# Substitutions in a minibinder against a MoaD/ThiS family protein

The target was a MoaD/ThiS family protein from Actinomycetes.

Target sequence: MTVTVQVPHGMAWCTGGRRVVDGEGATVGELWAHLAAAYPELMWRLSTEAGEPSRWIRVALDGQKVAQQDVPRASLAGVTIVAITVMEAAPAAAPMGSRNPF

Starting binder sequence: MPVTPEDIARLYRELRRLSRRSDGPAVQLSKEFIRRNLRPYVRRIRRGETFSEAERERLYERIRKQKEYVEEALQ

Predicted complex (target, then binder):
Amino acid sequence: MTVTVQVPHGMAWCTGGRRVVDGEGATVGELWAHLAAAYPELMWRLSTEAGEPSRWIRVALDGQKVAQQDVPRASLAGVTIVAITVMEAAPAAAPMGSRNPF
Amino acid sequence: MPVTPEDIARLYRELRRLSRRSDGPAVQLSKEFIRRNLRPYVRRIRRGETFSEAERERLYERIRKQKEYVEEALQ
């Protein structure tokens, strides 16, 4: 299934300056694999080590947000647009490992 | 002007410094990318491993673009 993918703000440089690209897959997980082959720079930023969608992104299918636990298996049947965005706010109580030196 | 290992190390330190200014999701996503895809190569250069000019240019450009992303996220 071919869908239109909207890339996150600030990452269009990974896709040749386009905020919108084509993708293929029957599920979001398959779409992720397709996009990783086509746009490795983009997907290095959007994926876990296992190649699954990062917990810091949200996926919406034709404007409907997908629950995070359902994202890899979510069906793309009948879907036109997949919007990938970065979450607006971190969980309020989460201790952050950002103080660890890199 | 060719990209040197010191240019890479300096730009990487700037990226790391900016990334410490926020715990927001955009910066957290960037920290995951940095840890997996930048830090291993910067560590190899700092240890004295030889990278070709093209490899250094590619790594430098990745760091530069990531720094721009973080700067925008901090606005």

All structures and binding effects described here, however plausible, were computed rather than measured.

## Glu32 to Arg, Ile34 to Thr and Tyr69 to Arg

The starting binder served as the template. In its second helix, Glu32 hydrogen-bonded to target Trp56, while Ile34 made no lasting contact. In its third, Tyr69 rested against target Gly10 and Met11. The prediction judged this mutant severely detrimental.

No reliable bound structure emerged. Reversing a charge and removing an aromatic ring could each have disrupted the interface, but the three substitutions could not be assessed separately.

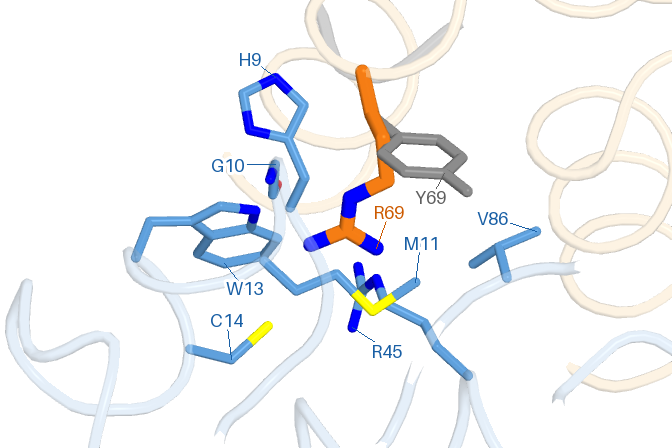
Tyr69 (gray) to Arg (orange), overlaid on the template's pose, with target residues including Gly10, Met11 and Trp13 in blue. Throughout, dashed lines are the polar contacts of just the one model drawn; the description keeps to bonds found in a majority of the models.

## Glu32 to Gln

Here only Glu32, the hydrogen-bond partner of target Trp56, was changed. The model expected binding to fall steeply.

Gln32 merely grazed target Ser47, Ser54 and Trp56. Glutamine is nearly the same size as glutamate, so the loss suggested a need for the charged carboxylate, a stronger hydrogen-bond acceptor than an amide.

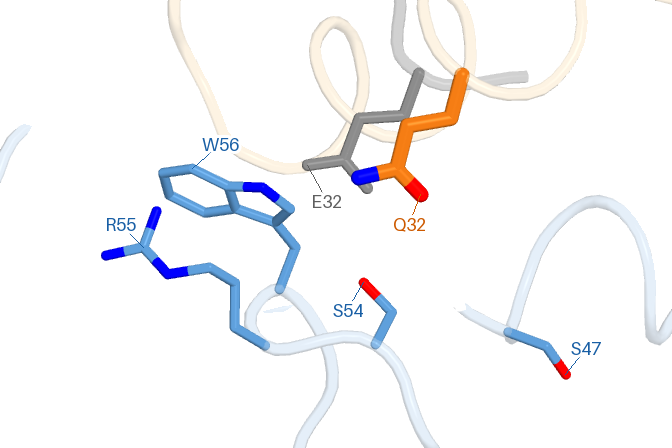
Glu32 to Gln, with target Ser47, Ser54, Arg55 and Trp56.

## Pro25 to Tyr, Arg62 to His and Lys65 to Val

Binder Pro25 lay against target Trp56 and the stretch from Met87 to Ala90. Arg62 formed a salt bridge with target Glu41 and touched Trp44, and Lys65 leaned on target Trp13. With these substitutions, the binder was predicted to grip far more loosely than the template.

The model could not place the mutant with confidence. Tyrosine may have been too bulky for the proline's site, or the shorter, mostly neutral histidine may have lost the salt bridge.

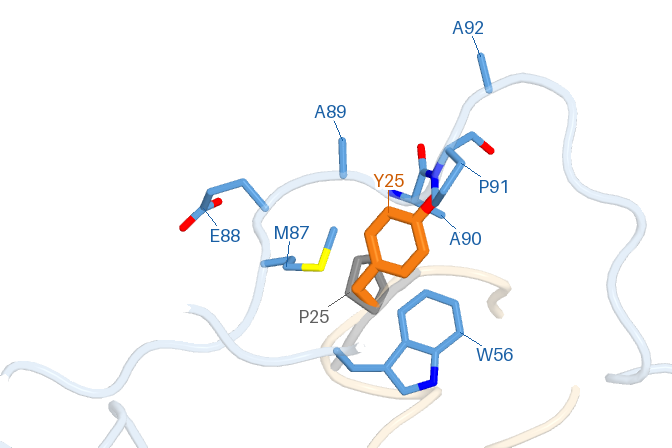
Pro25 to Tyr, overlaid on the template's pose, with target Trp56 and Met87 through Ala92.

## Arg16 to Met, Gln28 to Ile and Glu32 to Phe

Arg16, in the binder's first helix, had no steady partner on the target. Gln28 packed against target Trp56, to which Glu32 was hydrogen-bonded. Relative to the template, the mutant was expected to bind much worse.

Its position on the target was uncertain. Phenylalanine cannot replace a carboxylate's hydrogen bond, and given the Gln32 result, that loss may have been enough.

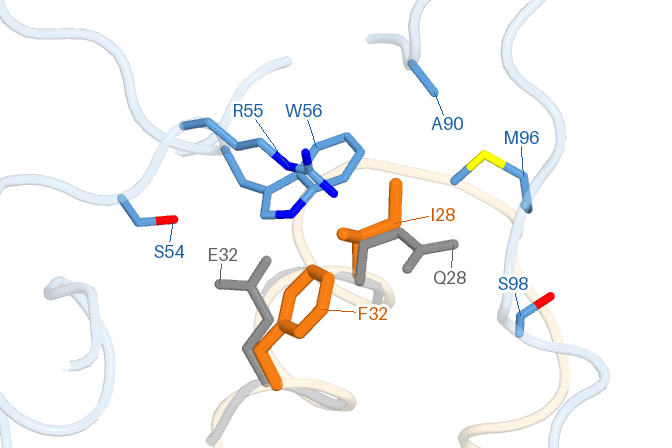
Glu32 to Phe and Gln28 to Ile, overlaid on the template's pose, near target Ser54, Arg55 and Trp56.

## Phe33 to Tyr, Arg36 to Met and Arg56 to Leu

Binder Phe33 sat against target Trp44 and Arg45. Arg36 hydrogen-bonded to the backbone of target Ser47 and touched Thr48 and Glu49, while binder Arg56 made no lasting contact. The computed verdict was beneficial, and this mutant became the template.

Tyr33 kept the ring's packing and added a hydrogen bond to target Arg45. Met36 still touched target Thr48 and Glu49 but gave up the backbone bond, and Leu56 stayed off the interface. Binder Glu32 also gained a hydrogen bond to target Ser54. The new bonds plausibly helped, although no single substitution could be credited.

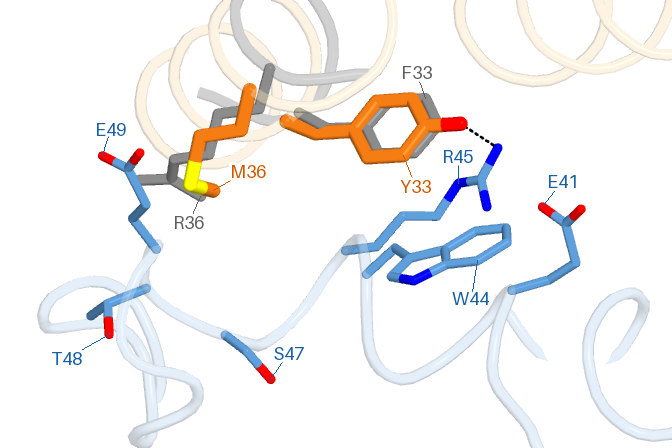
Arg36 to Met and Phe33 to Tyr, near target Trp44, Arg45, Thr48 and Glu49.

## Gln28 to Asn, Leu29 to Phe and Tyr33 to Ile

In the new template, Gln28 touched target Trp56, and Leu29 nestled against target Trp56, Ile57 and Val86. Tyr33 engaged target Trp44 and Arg45. For this combination, predicted binding dropped sharply.

The binder shifted. Asn28 still touched target Trp56, Phe29 met target Met11, Arg45, Trp56 and Val86, and Ile33 kept the packing without the hydrogen bond. Despite some new contacts elsewhere, binder Pro25 lost target Trp56, Met87 and Ala89. The larger Phe29 may have levered that end of the helix away.

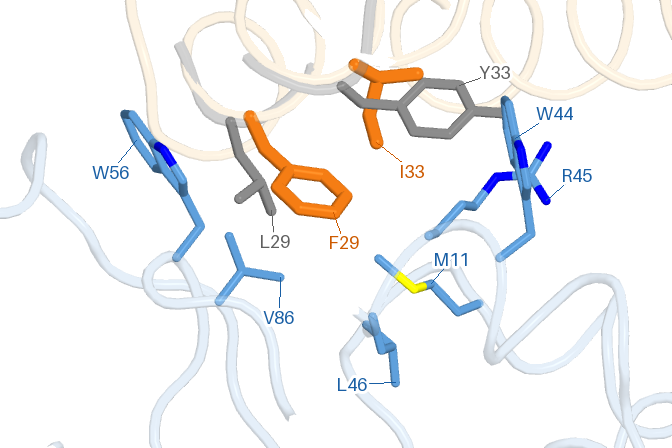
Leu29 to Phe and Tyr33 to Ile, with the template overlaid on the new pose, near target Trp44, Arg45, Trp56 and Val86.

## Asn37 to Ser, Arg62 to Glu and Gln66 to Arg

Binder Asn37 touched target Trp44 and hydrogen-bonded to its backbone, Arg62 paired with target Glu41, and Gln66 hydrogen-bonded to target Arg45. Once all three were replaced, the modelled grip was far weaker than the template's.

No dependable binding mode was found. Charge repulsion was a likely contributor, since the template's arrangement would put Glu62 near target Glu41 and Arg66 near target Arg45.

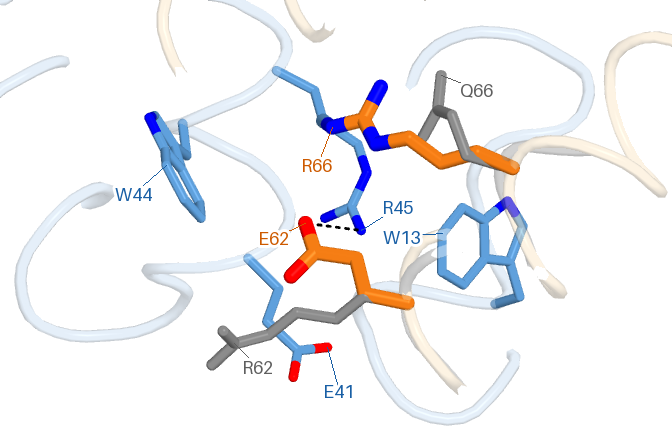
Arg62 to Glu and Gln66 to Arg, with target Trp13, Glu41, Trp44 and Arg45.

## Glu53 to Ala

Glu53, in the binder's third helix, had no persistent contact with the target. Compared with the template, the alanine mutant was predicted to bind about equally well, and it was not kept.

Ala53 made no lasting contact either, which probably explained why the position tolerated losing its charge.

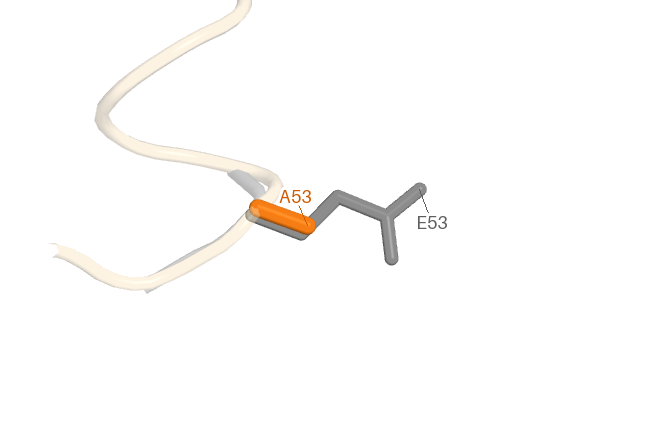
Glu53 to Ala, with no target residue near enough to be drawn.

## Met36 to Tyr

Binder Met36 lay against target Thr48 and Glu49. The prediction rated tyrosine here inconsequential, so methionine stayed.

Tyr36 touched the same residues, and binder Leu29 picked up a contact with target Leu46. The site seemed to have room for a ring without rewarding one.

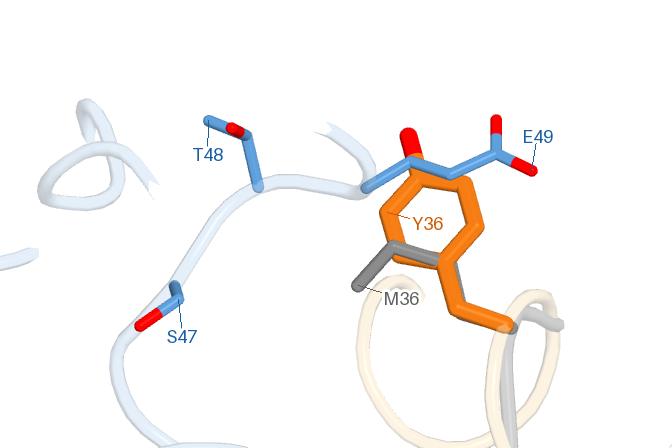
Met36 to Tyr, with target Ser47, Thr48 and Glu49.

## Glu72 to Gln

Near the binder's C-terminus, Glu72 hydrogen-bonded to target His9. For the glutamine mutant, the model expected binding to fall.

Gln72 lost that bond and only brushed target Gly10, and the binder moved on the target. The bond to histidine probably helped anchor this end of the third helix.

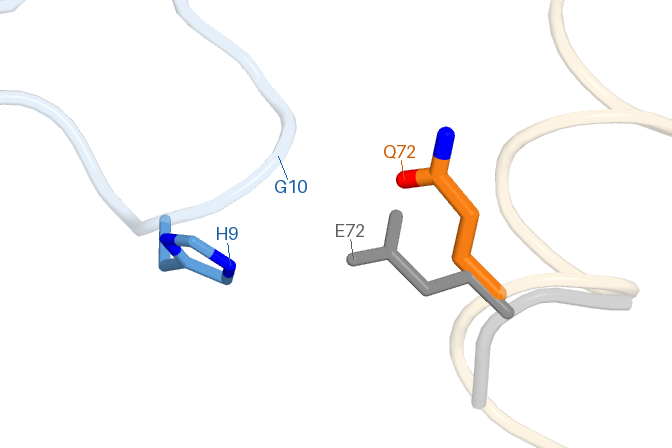
Glu72 to Gln, with target His9 and Gly10.

## Met36 to Lys

Met36, still packed against target Thr48 and Glu49, was next replaced by lysine. The binder was predicted to hold on about as tightly as the template, which remained unchanged.

Lys36 hydrogen-bonded to the backbone of target Trp44, Ser47 and Thr48 and touched Glu49. These bonds may only have repaid the cost of removing water from the charged amine.

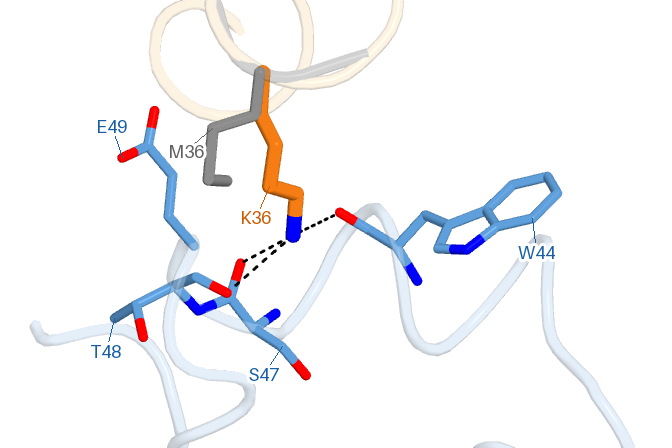
Met36 to Lys, with target Trp44, Ser47, Thr48 and Glu49.

## Gln66 to Thr

Gln66, in the binder's third helix, hydrogen-bonded to target Arg45. Relative to the template, the threonine mutant was predicted to bind better, and it became the new template.

Thr66 preserved the bond, and binder Tyr69 gained packing against target Gly10. Threonine has fewer rotatable bonds than glutamine, so it may have made the same interaction at a lower entropic cost, or let the helix settle closer.

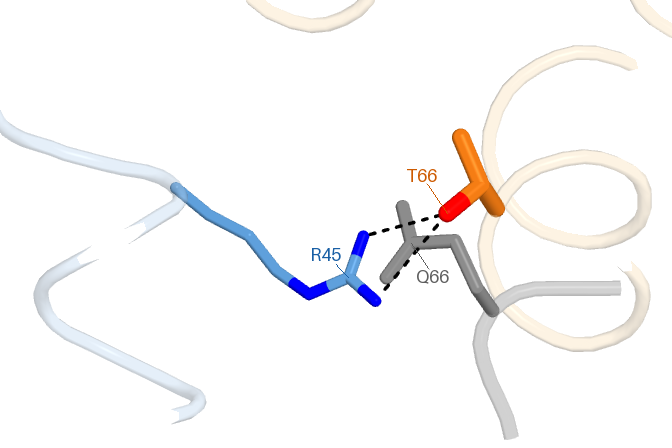
Gln66 to Thr, with target Arg45.

## Gln28 to Met

Binder Gln28 rested on target Trp56. The computed effect of methionine was negligible, and the substitution was not carried forward.

Met28 lay against the same ring. The contact apparently needed no amide, and a nonpolar chain of similar length added little.

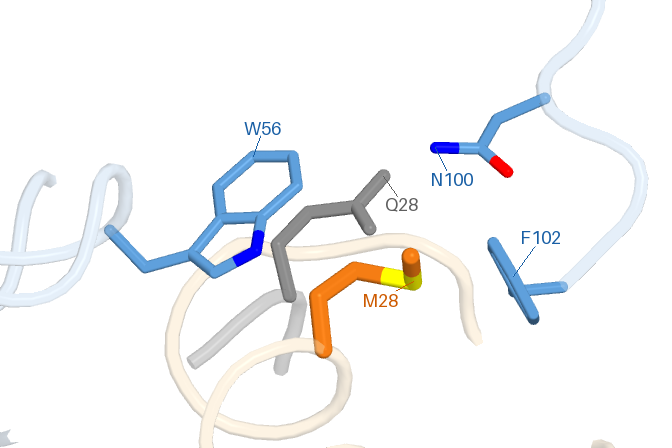
Gln28 to Met, with target Trp56, Asn100 and Phe102.

## Asp23 to Asn, Gln28 to Leu and Glu72 to Tyr

Asp23 sat in a binder loop without a steady target partner, Gln28 touched target Trp56, and Glu72 hydrogen-bonded to target His9. For this mutant, the model anticipated a large fall in binding.

Asn23 remained out of contact, Leu28 still touched target Trp56, and Tyr72 both bonded to and packed against target His9. Elsewhere, binder Glu32 lost its bond to target Ser54, and Tyr69 its contact with target Gly10. These losses may have contributed, but the contacts did not fully explain so large a drop.

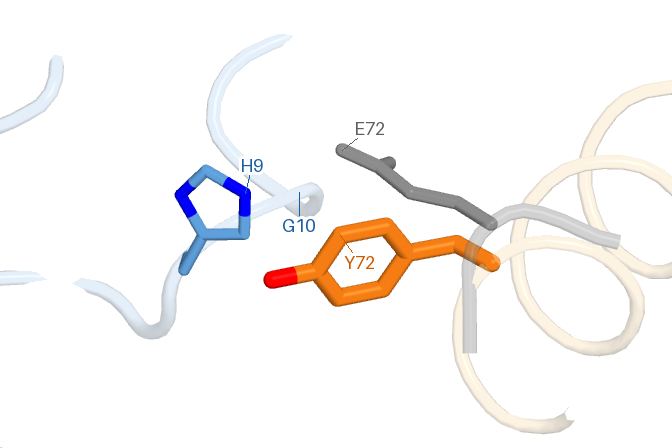
Glu72 to Tyr, with target His9 and Gly10.

## Lys65 to His

Binder Lys65 lay along target Trp13. With histidine in its place, the predicted grip roughly matched the template's, and lysine was retained.

His65 also packed against that tryptophan, and binder Arg62 gained a backbone hydrogen bond with target Arg45. Either side chain at position 65 seemed able to cover the ring adequately.

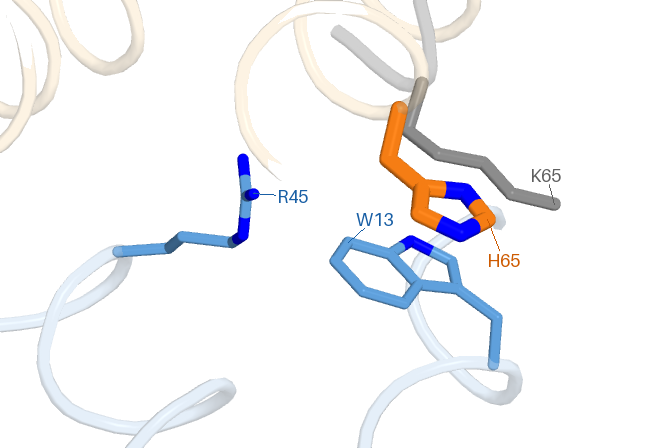
Lys65 to His, with target Trp13 and Arg45.

## Ala26 to Pro, Asn37 to Ile and Lys65 to His

In this template, Ala26 only skimmed target Val86 and Asn37 only skimmed target Trp44, while Lys65 rested on target Trp13. The mutant was expected to bind much as the template did, and it was not adopted.

Pro26 and Ile37 turned those glancing contacts into packing, His65 stayed on target Trp13, and binder Arg62 again gained a backbone bond with target Arg45. Why the added contacts brought no benefit was unclear.

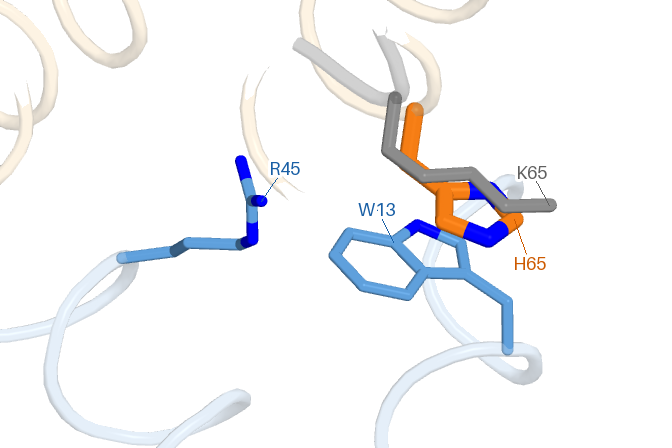
Lys65 to His in the triple mutant, with target Trp13 and Arg45.

## Glu32 to Asn

Binder Glu32 hydrogen-bonded to target Ser54 and Trp56. The prediction found asparagine here detrimental, and glutamate was kept.

Asn32 made no lasting contact, presumably because it was both shorter and uncharged. Binder Leu29 gained packing against target Arg45, and Tyr33 a hydrogen bond to target Glu41, but these apparently did not make up the loss.

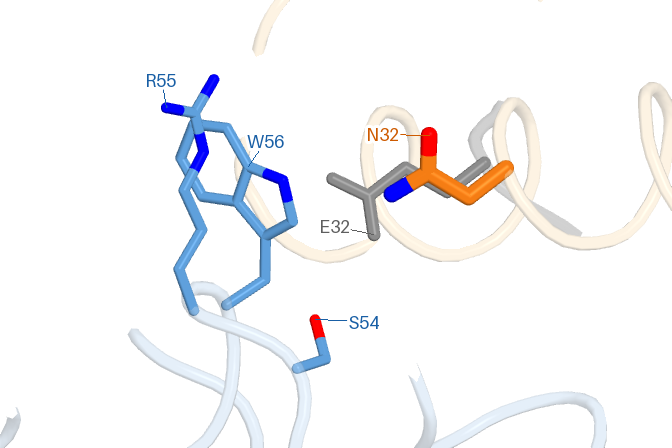
Glu32 to Asn, with target Ser54, Arg55 and Trp56.

## The final design

The best design carried Phe33 to Tyr, Arg36 to Met, Arg56 to Leu and Gln66 to Thr. It was predicted to bind far better than the starting binder, and its interface was modelled with confidence.

Final binder sequence: MPVTPEDIARLYRELRRLSRRSDGPAVQLSKEYIRMNLRPYVRRIRRGETFSEAELERLYERIRKTKEYVEEALQ

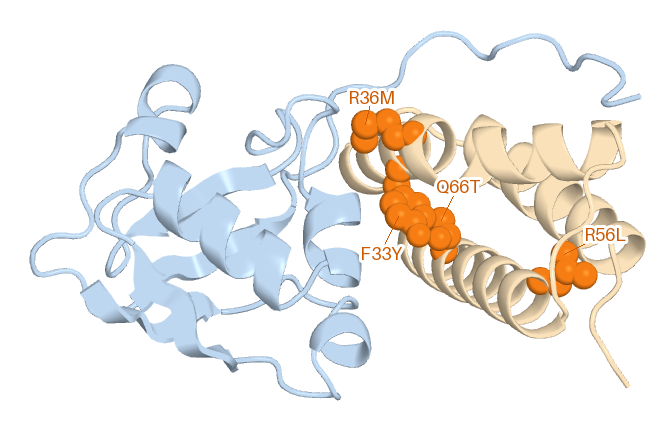
The final complex, with the target pale blue, the binder pale orange and the side chains that differ from the start as orange spheres.

## What this target wants from a binder

On the binder's second helix, the predictions most clearly favored Glu32, whose carboxylate reached target Ser54 and Trp56. Even glutamine and asparagine were poor replacements. Compact Pro25 and aliphatic Leu29 covered target Trp56 and its surroundings, while Tyr33 offered a ring to target Trp44 and Arg45 and a hydrogen bond to the latter. These three positions were changed only alongside others, so their preferences were less certain. Binder Arg35, never varied, formed a salt bridge with target Glu49.

On the third helix, the predictions favored small, polar Thr66 for target Arg45 and acidic Glu72 for target His9. They were also consistent with keeping positive Arg62 opposite target Glu41 and aromatic Tyr69 over target Gly10 and Met11.

Other binder positions were permissive: 28 accepted Gln or Met, 36 accepted Met, Tyr or Lys, and 65 accepted Lys or His. Extra contacts alone did not ensure better predicted binding. The predictions argued against exchanging the carboxylates at 32 and 72 for amides and, more tentatively, against adding bulk at 25 or 29 or placing like charges opposite target Glu41 and Arg45.